# Reading a minibinder interface on a Thalassolituus adenylyltransferase

The surface covered here is made of helices, adjoining loops and a bit of strand. It belongs to glutamate-ammonia-ligase adenylyltransferase from Thalassolituus, possibly just one domain of it, and a 92-residue minibinder lies across it. All structures and binding effects below, however believable, are computed rather than measured.

Target sequence: MDKFTRNYLIVLSSLLLIGLVWYFYESPEVAKLNSALSNNAEVAAYPYRFRVFKVENGVATMGTPRSPAFAASQALVLLFPELKGVPVGAPEMFAAQQRMAEIQSKAGSIVMGFDAVSSVKWQLDEGWLRSNGVNPELL

Starting binder: DFKKLLKEAEKLEKELDKQLEKLEKIAEKMEEKGGNPDELDFAIDYFKDFLKSIVKEIKKIIKDPKDDGGKELKKIIDSLQFMINKARKFIS

Predicted structure:
Amino acid sequence: MDKFTRNYLIVLSSLLLIGLVWYFYESPEVAKLNSALSNNAEVAAYPYRFRVFKVENGVATMGTPRSPAFAASQALVLLFPELKGVPVGAPEMFAAQQRMAEIQSKAGSIVMGFDAVSSVKWQLDEGWLRSNGVNPELL
Amino acid sequence: DFKKLLKEAEKLEKELDKQLEKLEKIAEKMEEKGGNPDELDFAIDYFKDFLKSIVKEIKKIIKDPKDDGGKELKKIIDSLQFMINKARKFIS
Repeated sequence: MDKFTRNYLIVLSSLLLIGLVWYFYESPEVAKLNSALSNNAEVAAYPYRFRVFKVENGVATMGTPRSPAFAASQALVLLFPELKGVPVGAPEMFAAQQRMAEIQSKAGSIVMGFDAVSSVKWQLDEGWLRSNGVNPELL
Repeated sequence: DFKKLLKEAEKLEKELDKQLEKLEKIAEKMEEKGGNPDELDFAIDYFKDFLKSIVKEIKKIIKDPKDDGGKELKKIIDSLQFMINKARKFIS
């Protein structure tokens, strides 16, 4: 193997390794944010795990179990099977959705407490939906 | 007395719609001022889902009238009043 071919392979391999490091790099900031959420007793105790997916340009993308396409009442039945068959207008269903809103807001506030985060973007947690037998593509 | 209950349910539905319009404007103003409307947006979505479910339930009662249709309308009215009271707390 001549010097030119060897040097070319070294450069190409180095670029590939740099690319792989970039691809698999987990931000210490995301890890720190998720650790903060896990250390809060109320957020950690809630059956849906509110977590940060990524931070880009100060925007933390966080998971949520509800959206305009997947109502809070549907998510609540997945989280609390005892609510199955309870009407949306019932006091116990309202209380359950209010608690979910409080925990989601608390999770967002914890994340917003970090200097690296200027805003939170809520994204429907499609992975969580799939783990509960809901196909997000059919929403 | 079925007609009176239906008219009352429709009146309360319109009242909740009006409260929702106010809540949406409040949430817009929060966002413009750099506030956090997340809990309010969550509540607004829940009230919208409730209204959708009530419209479907009323249509079902009208399409297939049963002897207990008035009883079902009274439950709808109670639920609407409960939700209107909750919506008012967000406004005040």

Mutations are always in the binder, and each variant is built from and compared with the best design so far.

## D38M/F42D/D49M

Problem: What does D38M/F42D/D49M, all in helix 2, do to binding?

Solution: Computed binding goes down sharply, and no reliable pose emerges. Binder Phe42 normally rests against target Arg66, Ala72, Gln97, Met100, Ala101 and Gln104. Burying a charge there is probably costly, though the three mutations cannot be separated.

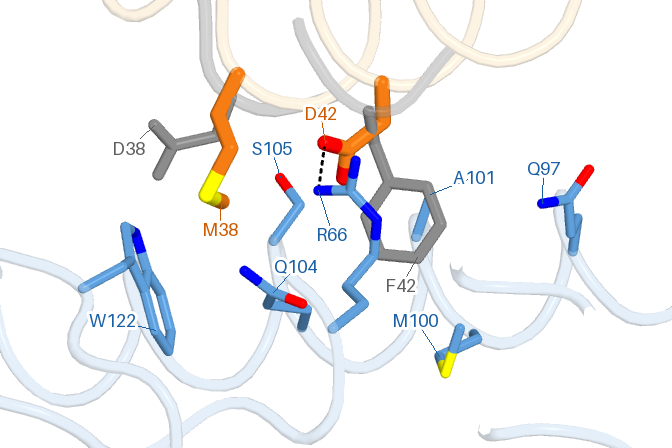
F42D and D38M near target Arg66, Met100, Gln104 and Trp122, with old side chains gray, new ones orange and target residues blue. Only one of the repeated predictions is pictured each time, with dashes for its possible hydrogen bonds; a bond that most other predictions lack is treated as absent in the text.

## F50W

Problem: How does a larger ring, F50W in helix 2, fare?

Solution: It is predicted to bind far worse. Tryptophan touches target Val88 and Gly89 just as phenylalanine does, so the contacts leave the loss unexplained.

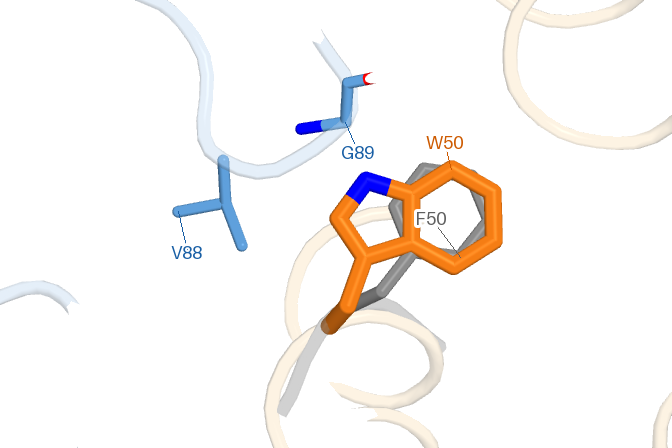
F50W beside target Val88 and Gly89.

## D49L

Problem: What follows from removing a charge with D49L?

Solution: The mutation is expected to enhance affinity and is kept. Aspartate touches target Ala71, while leucine also reaches Val88. Covering that nonpolar side chain plausibly supplies the gain.

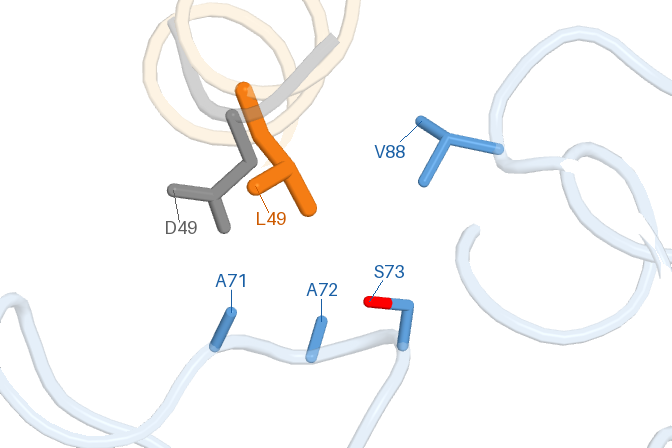
D49L with target Ala71, Ala72, Ser73 and Val88.

## D38L/E39K/K71A

Problem: Does D38L/E39K/K71A help or hurt?

Solution: It is expected to hurt badly. Binder Asp38, which now hydrogen-bonds to target Trp122, becomes a leucine lying against Gln104, Ser105 and Trp122. Lys39 removes a like-charge pairing with target Glu102 but only grazes the surface, and binder position 71 makes no lasting contact either way. The lost hydrogen bond is one possible cause.

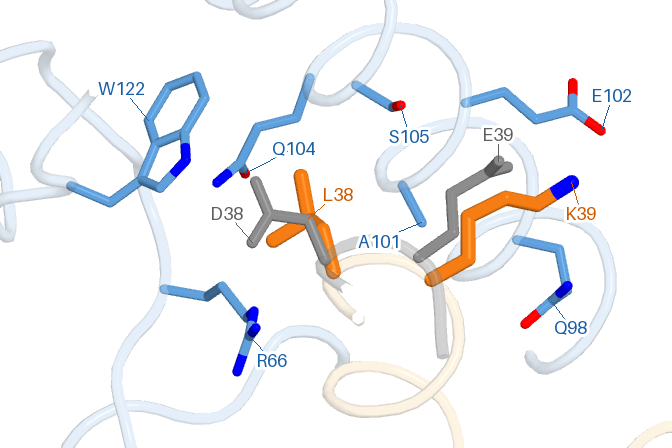
E39K and D38L near target Glu102, Gln104, Ser105 and Trp122.

## D38A/F50L/M83A

Problem: What happens when D38A/F50L/M83A shrinks three side chains?

Solution: Predicted binding falls steeply, leaving no trustworthy pose. The original residues meet target Trp122 (from Asp38), Val88 and Gly89 (from Phe50), and Gly89 and Phe94 (from Met83). Trimming them together may remove too much support.

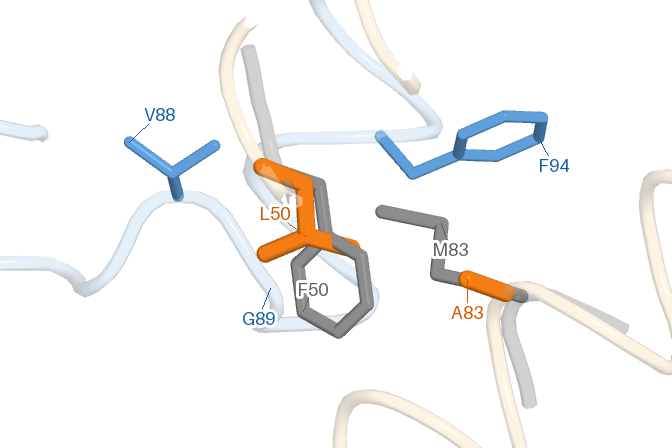
F50L and M83A with target Val88, Gly89 and Phe94.

## F47L

Problem: How does leucine compare with phenylalanine in F47L, on helix 2?

Solution: This variant is predicted to bind much worse. Phe47 leans on target Phe94, whereas leucine holds no stable target contact. Binder Phe42 also loses touch with target Gln104. The ring's reach and flat face seem to matter.

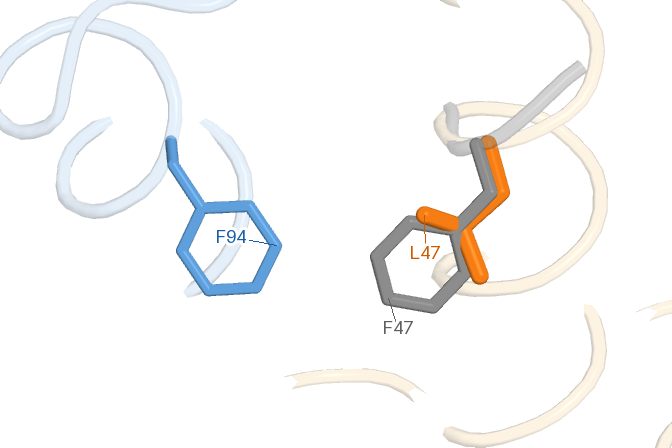
F47L beside target Phe94.

## D45W

Problem: What does D45W, also on helix 2, do?

Solution: It is expected to reduce affinity greatly, and the binder has no dependable placement. Asp45 forms a salt bridge with target Arg66. Tryptophan cannot replace that charge pairing, and its bulk may also obstruct docking.

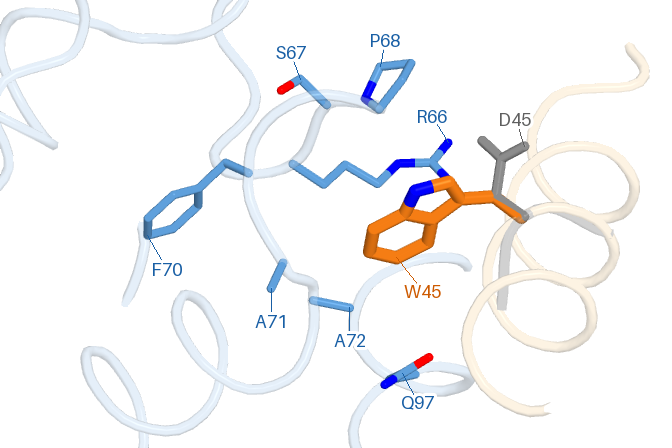
D45W near target Arg66, Pro68, Phe70 and Ala71.

## E39D

Problem: How much does one methylene matter in E39D?

Solution: Computed binding drops heavily, with no convincing pose. Glu39 lies against target Glu102 and Ser105 despite sharing Glu102's charge. Aspartate keeps that charge with less reach and favors helices less, either of which might contribute.

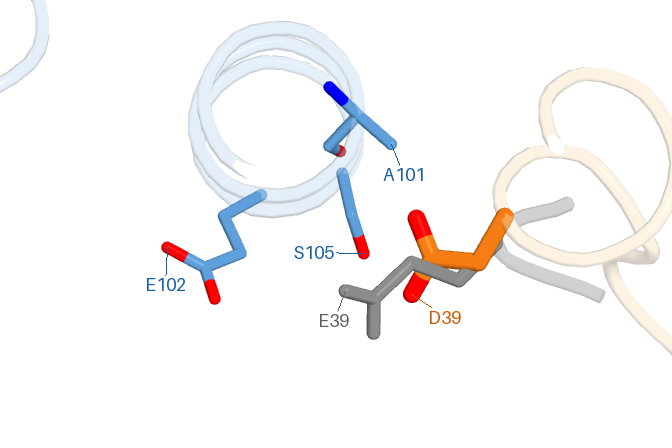
E39D with target Ala101, Glu102 and Ser105.

## E39L/D45S/M83S

Problem: How does the combination E39L/D45S/M83S perform?

Solution: It is predicted to bind far worse, again without a reliable pose. Leucine removes the like charge near target Glu102, but the serines give up the salt bridge to Arg66 and the methionine covering Gly89 and Phe94. No single mutation can be blamed.

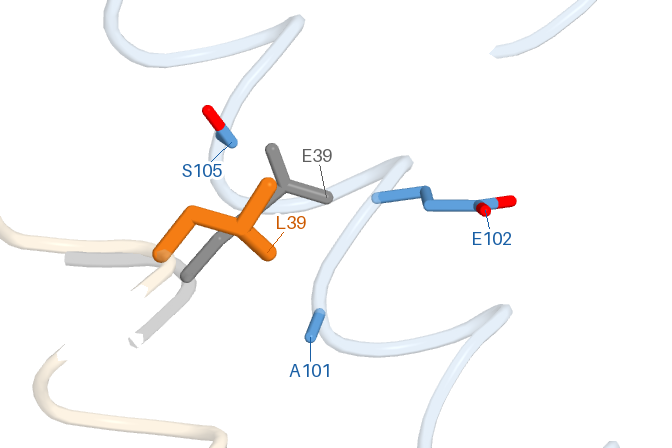
E39L with target Ala101, Glu102 and Ser105.

## K7R/L49E/K86E

Problem: What comes of rearranging charges with K7R/L49E/K86E?

Solution: Computed binding goes up, and all three mutations carry forward. Glu49 keeps leucine's contacts with target Ala71 and Val88 while hydrogen-bonding to the backbone of Ala72 and Ser73 and to the Ser73 side chain. Binder position 86 still touches target Phe94, and position 7 has no lasting contact.

Elsewhere, binder Phe42 gains a backbone hydrogen bond with target Arg66 but leaves Met100, and the Asp38 hydrogen bond and Asp45 salt bridge disappear. Glu49 is a plausible source of the gain, though it is not tested alone.

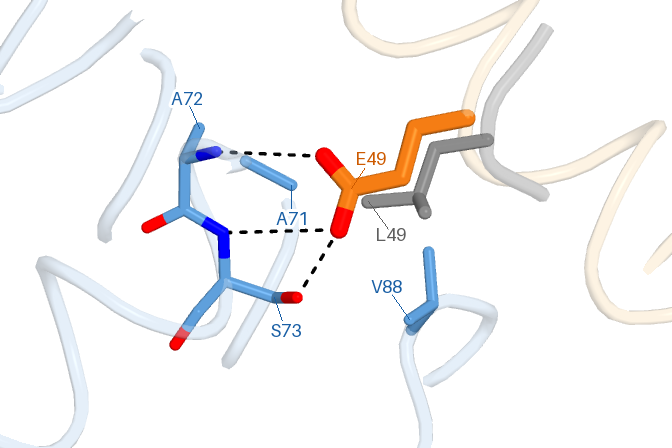
L49E with target Ala71, Ala72, Ser73 and Val88.

## F42M

Problem: What if F42M exchanges a ring for a flexible chain?

Solution: The exchange is expected to help, and it joins the best design so far. Met42 keeps contact with target Arg66, Ala101 and Gln104, gives up Ser105 and recovers Met100. Its backbone hydrogen bond is with Gln97 instead of Arg66, and binder Glu39 now touches target Ala101. A pliable nonpolar chain may fit this patch more comfortably.

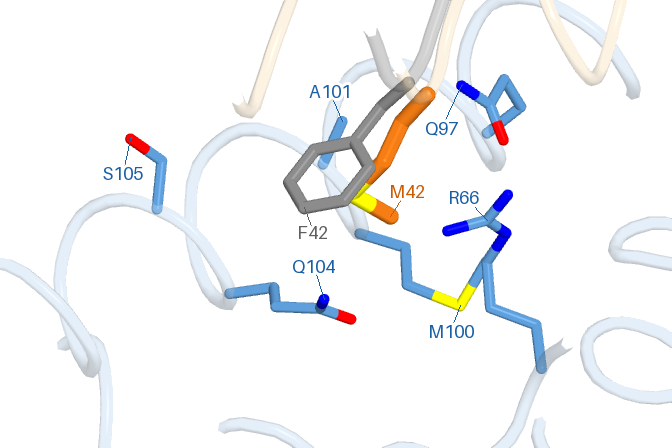
F42M among target Arg66, Gln97, Met100, Ala101 and Gln104.

## A43Q/Y46W/E49M

Problem: Where does A43Q/Y46W/E49M, along helix 2, take binding?

Solution: It is expected to reduce affinity. Gln43 gains a hydrogen bond to target Gln97, and Trp46 spreads onto Ser73, Leu76 and Met93. However, Tyr46's hydrogen bond to the target Val88 backbone goes, as do Glu49's hydrogen bonds and Met42's bond with Gln97. The wider contact apparently fails to repay those losses.

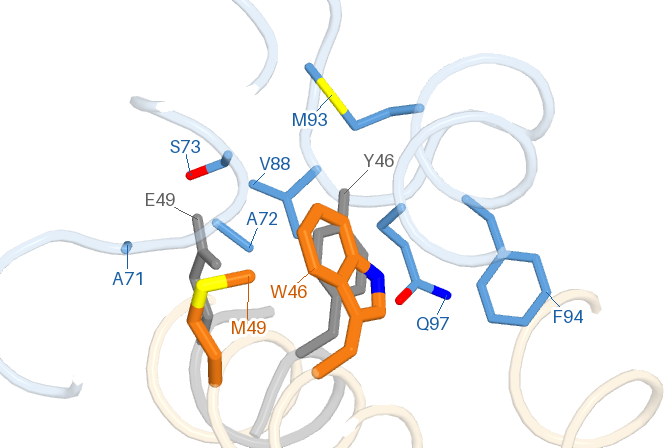
Y46W and E49M near target Ala72, Ser73, Val88 and Phe94.

## M83L

Problem: What is the effect of M83L in helix 3?

Solution: Computed binding is about the same, so Met83 stays. Leucine keeps target Phe94 but lets go of Gly89. Binder Tyr46 also loses target Ala72, and Glu49 loses its bond to the Ser73 backbone. Nonpolar contact with Phe94 may be enough here.

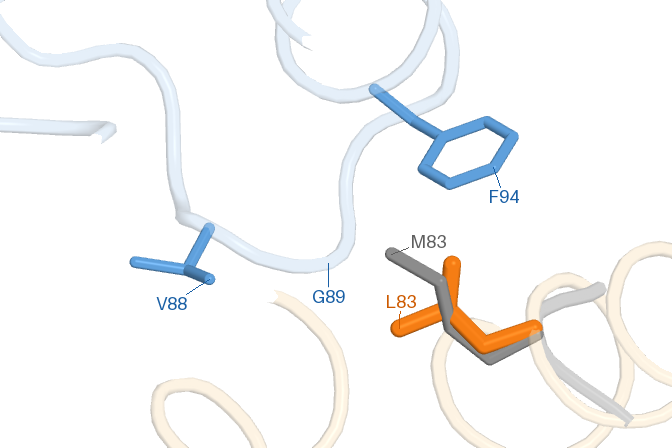
M83L with target Val88, Gly89 and Phe94.

## S79G

Problem: What does removing a helix 3 side chain with S79G change?

Solution: Predicted affinity hardly moves, and Ser79 is retained. Serine rests on target Gly89, which glycine only brushes, suggesting that this contact contributes little.

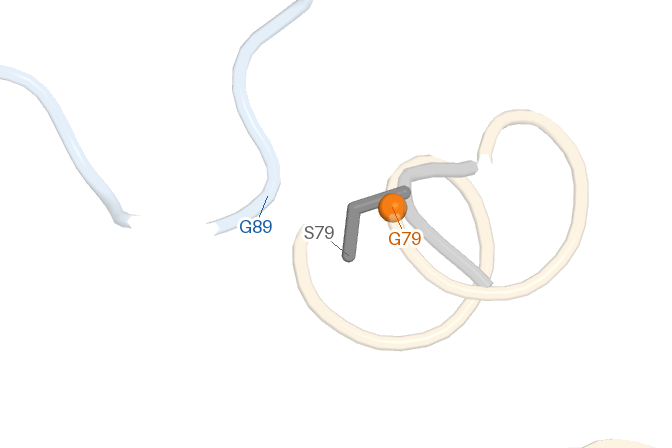
S79G beside target Gly89.

## E39K

Problem: What does the charge reversal E39K do on its own?

Solution: It is expected neither to help nor to hurt appreciably, so Glu39 remains. Lysine keeps contact with target Ala101 and Glu102 and adds Ser105, but forms no salt bridge. Since aspartate fares badly in an earlier design, length may matter more here than charge.

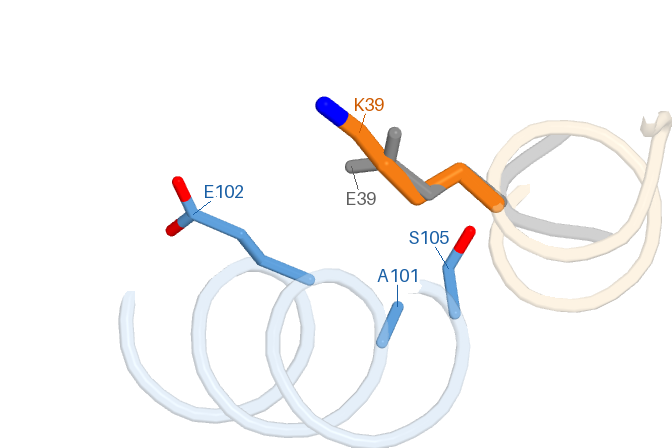
E39K with target Ala101, Glu102 and Ser105.

## M42E

Problem: How does glutamate, similar in length to methionine, behave in M42E?

Solution: The variant is predicted to bind far worse and has no credible pose. Met42 nestles against target Arg66, Met100, Ala101 and Gln104. Even with arginine nearby, a carboxylate probably pays too much to shed its water here, consistent with the earlier variant containing F42D.

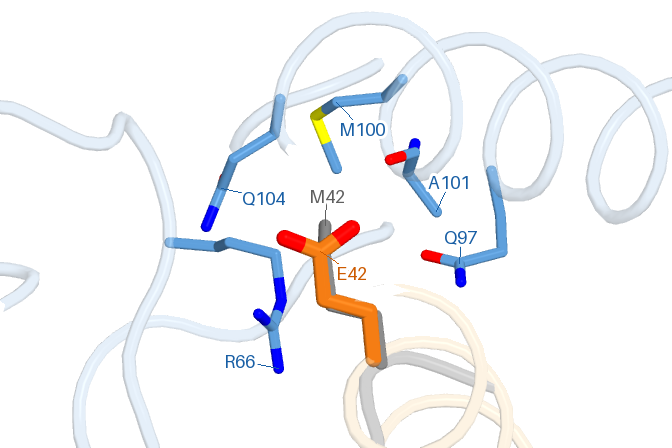
M42E laid onto the earlier design's pose, with target Arg66, Gln97, Met100, Ala101 and Gln104.

## The resulting design

The best design overall carries K7R/F42M/D49E/K86E and is predicted to bind far better than the start. In its confidently modelled interface, the salt bridge from Asp45 to target Arg66 is present again, and binder Asn36 hydrogen-bonds to target Ser105.

Final binder: DFKKLLREAEKLEKELDKQLEKLEKIAEKMEEKGGNPDELDMAIDYFKEFLKSIVKEIKKIIKDPKDDGGKELKKIIDSLQFMINEARKFIS

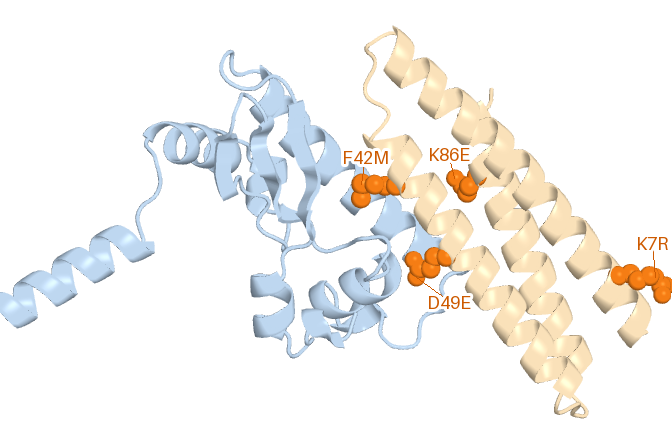
The final complex, with the target pale blue, the binder pale orange and side chains that differ from the start as orange spheres.

## What this target wants

The predictions favor an interface carried by binder helix 2. Position 42 suits a nonpolar side chain, preferably methionine, against target Met100 and Ala101. Phenylalanine is favored at 47, against target Phe94, and at 50, against Val88 and Gly89. Helix 3 adds cover for Phe94 through Phe82, Glu86 and either methionine or leucine at 83.

Polar groups appear useful where they have partners: Asp45 with target Arg66, Tyr46 with the Val88 backbone, and Glu49 with Ala72 and Ser73. The evidence for positions 46 and 49 comes largely from combined mutations. Position 39 accepts a long side chain of either charge, and 79 tolerates glycine.

The predictions argue against an acid at 42, aspartate at 39, leucine at 47, and tryptophan at 45 or 50. Touching more of the target is not enough in these models, especially when it comes at the cost of well-placed hydrogen bonds.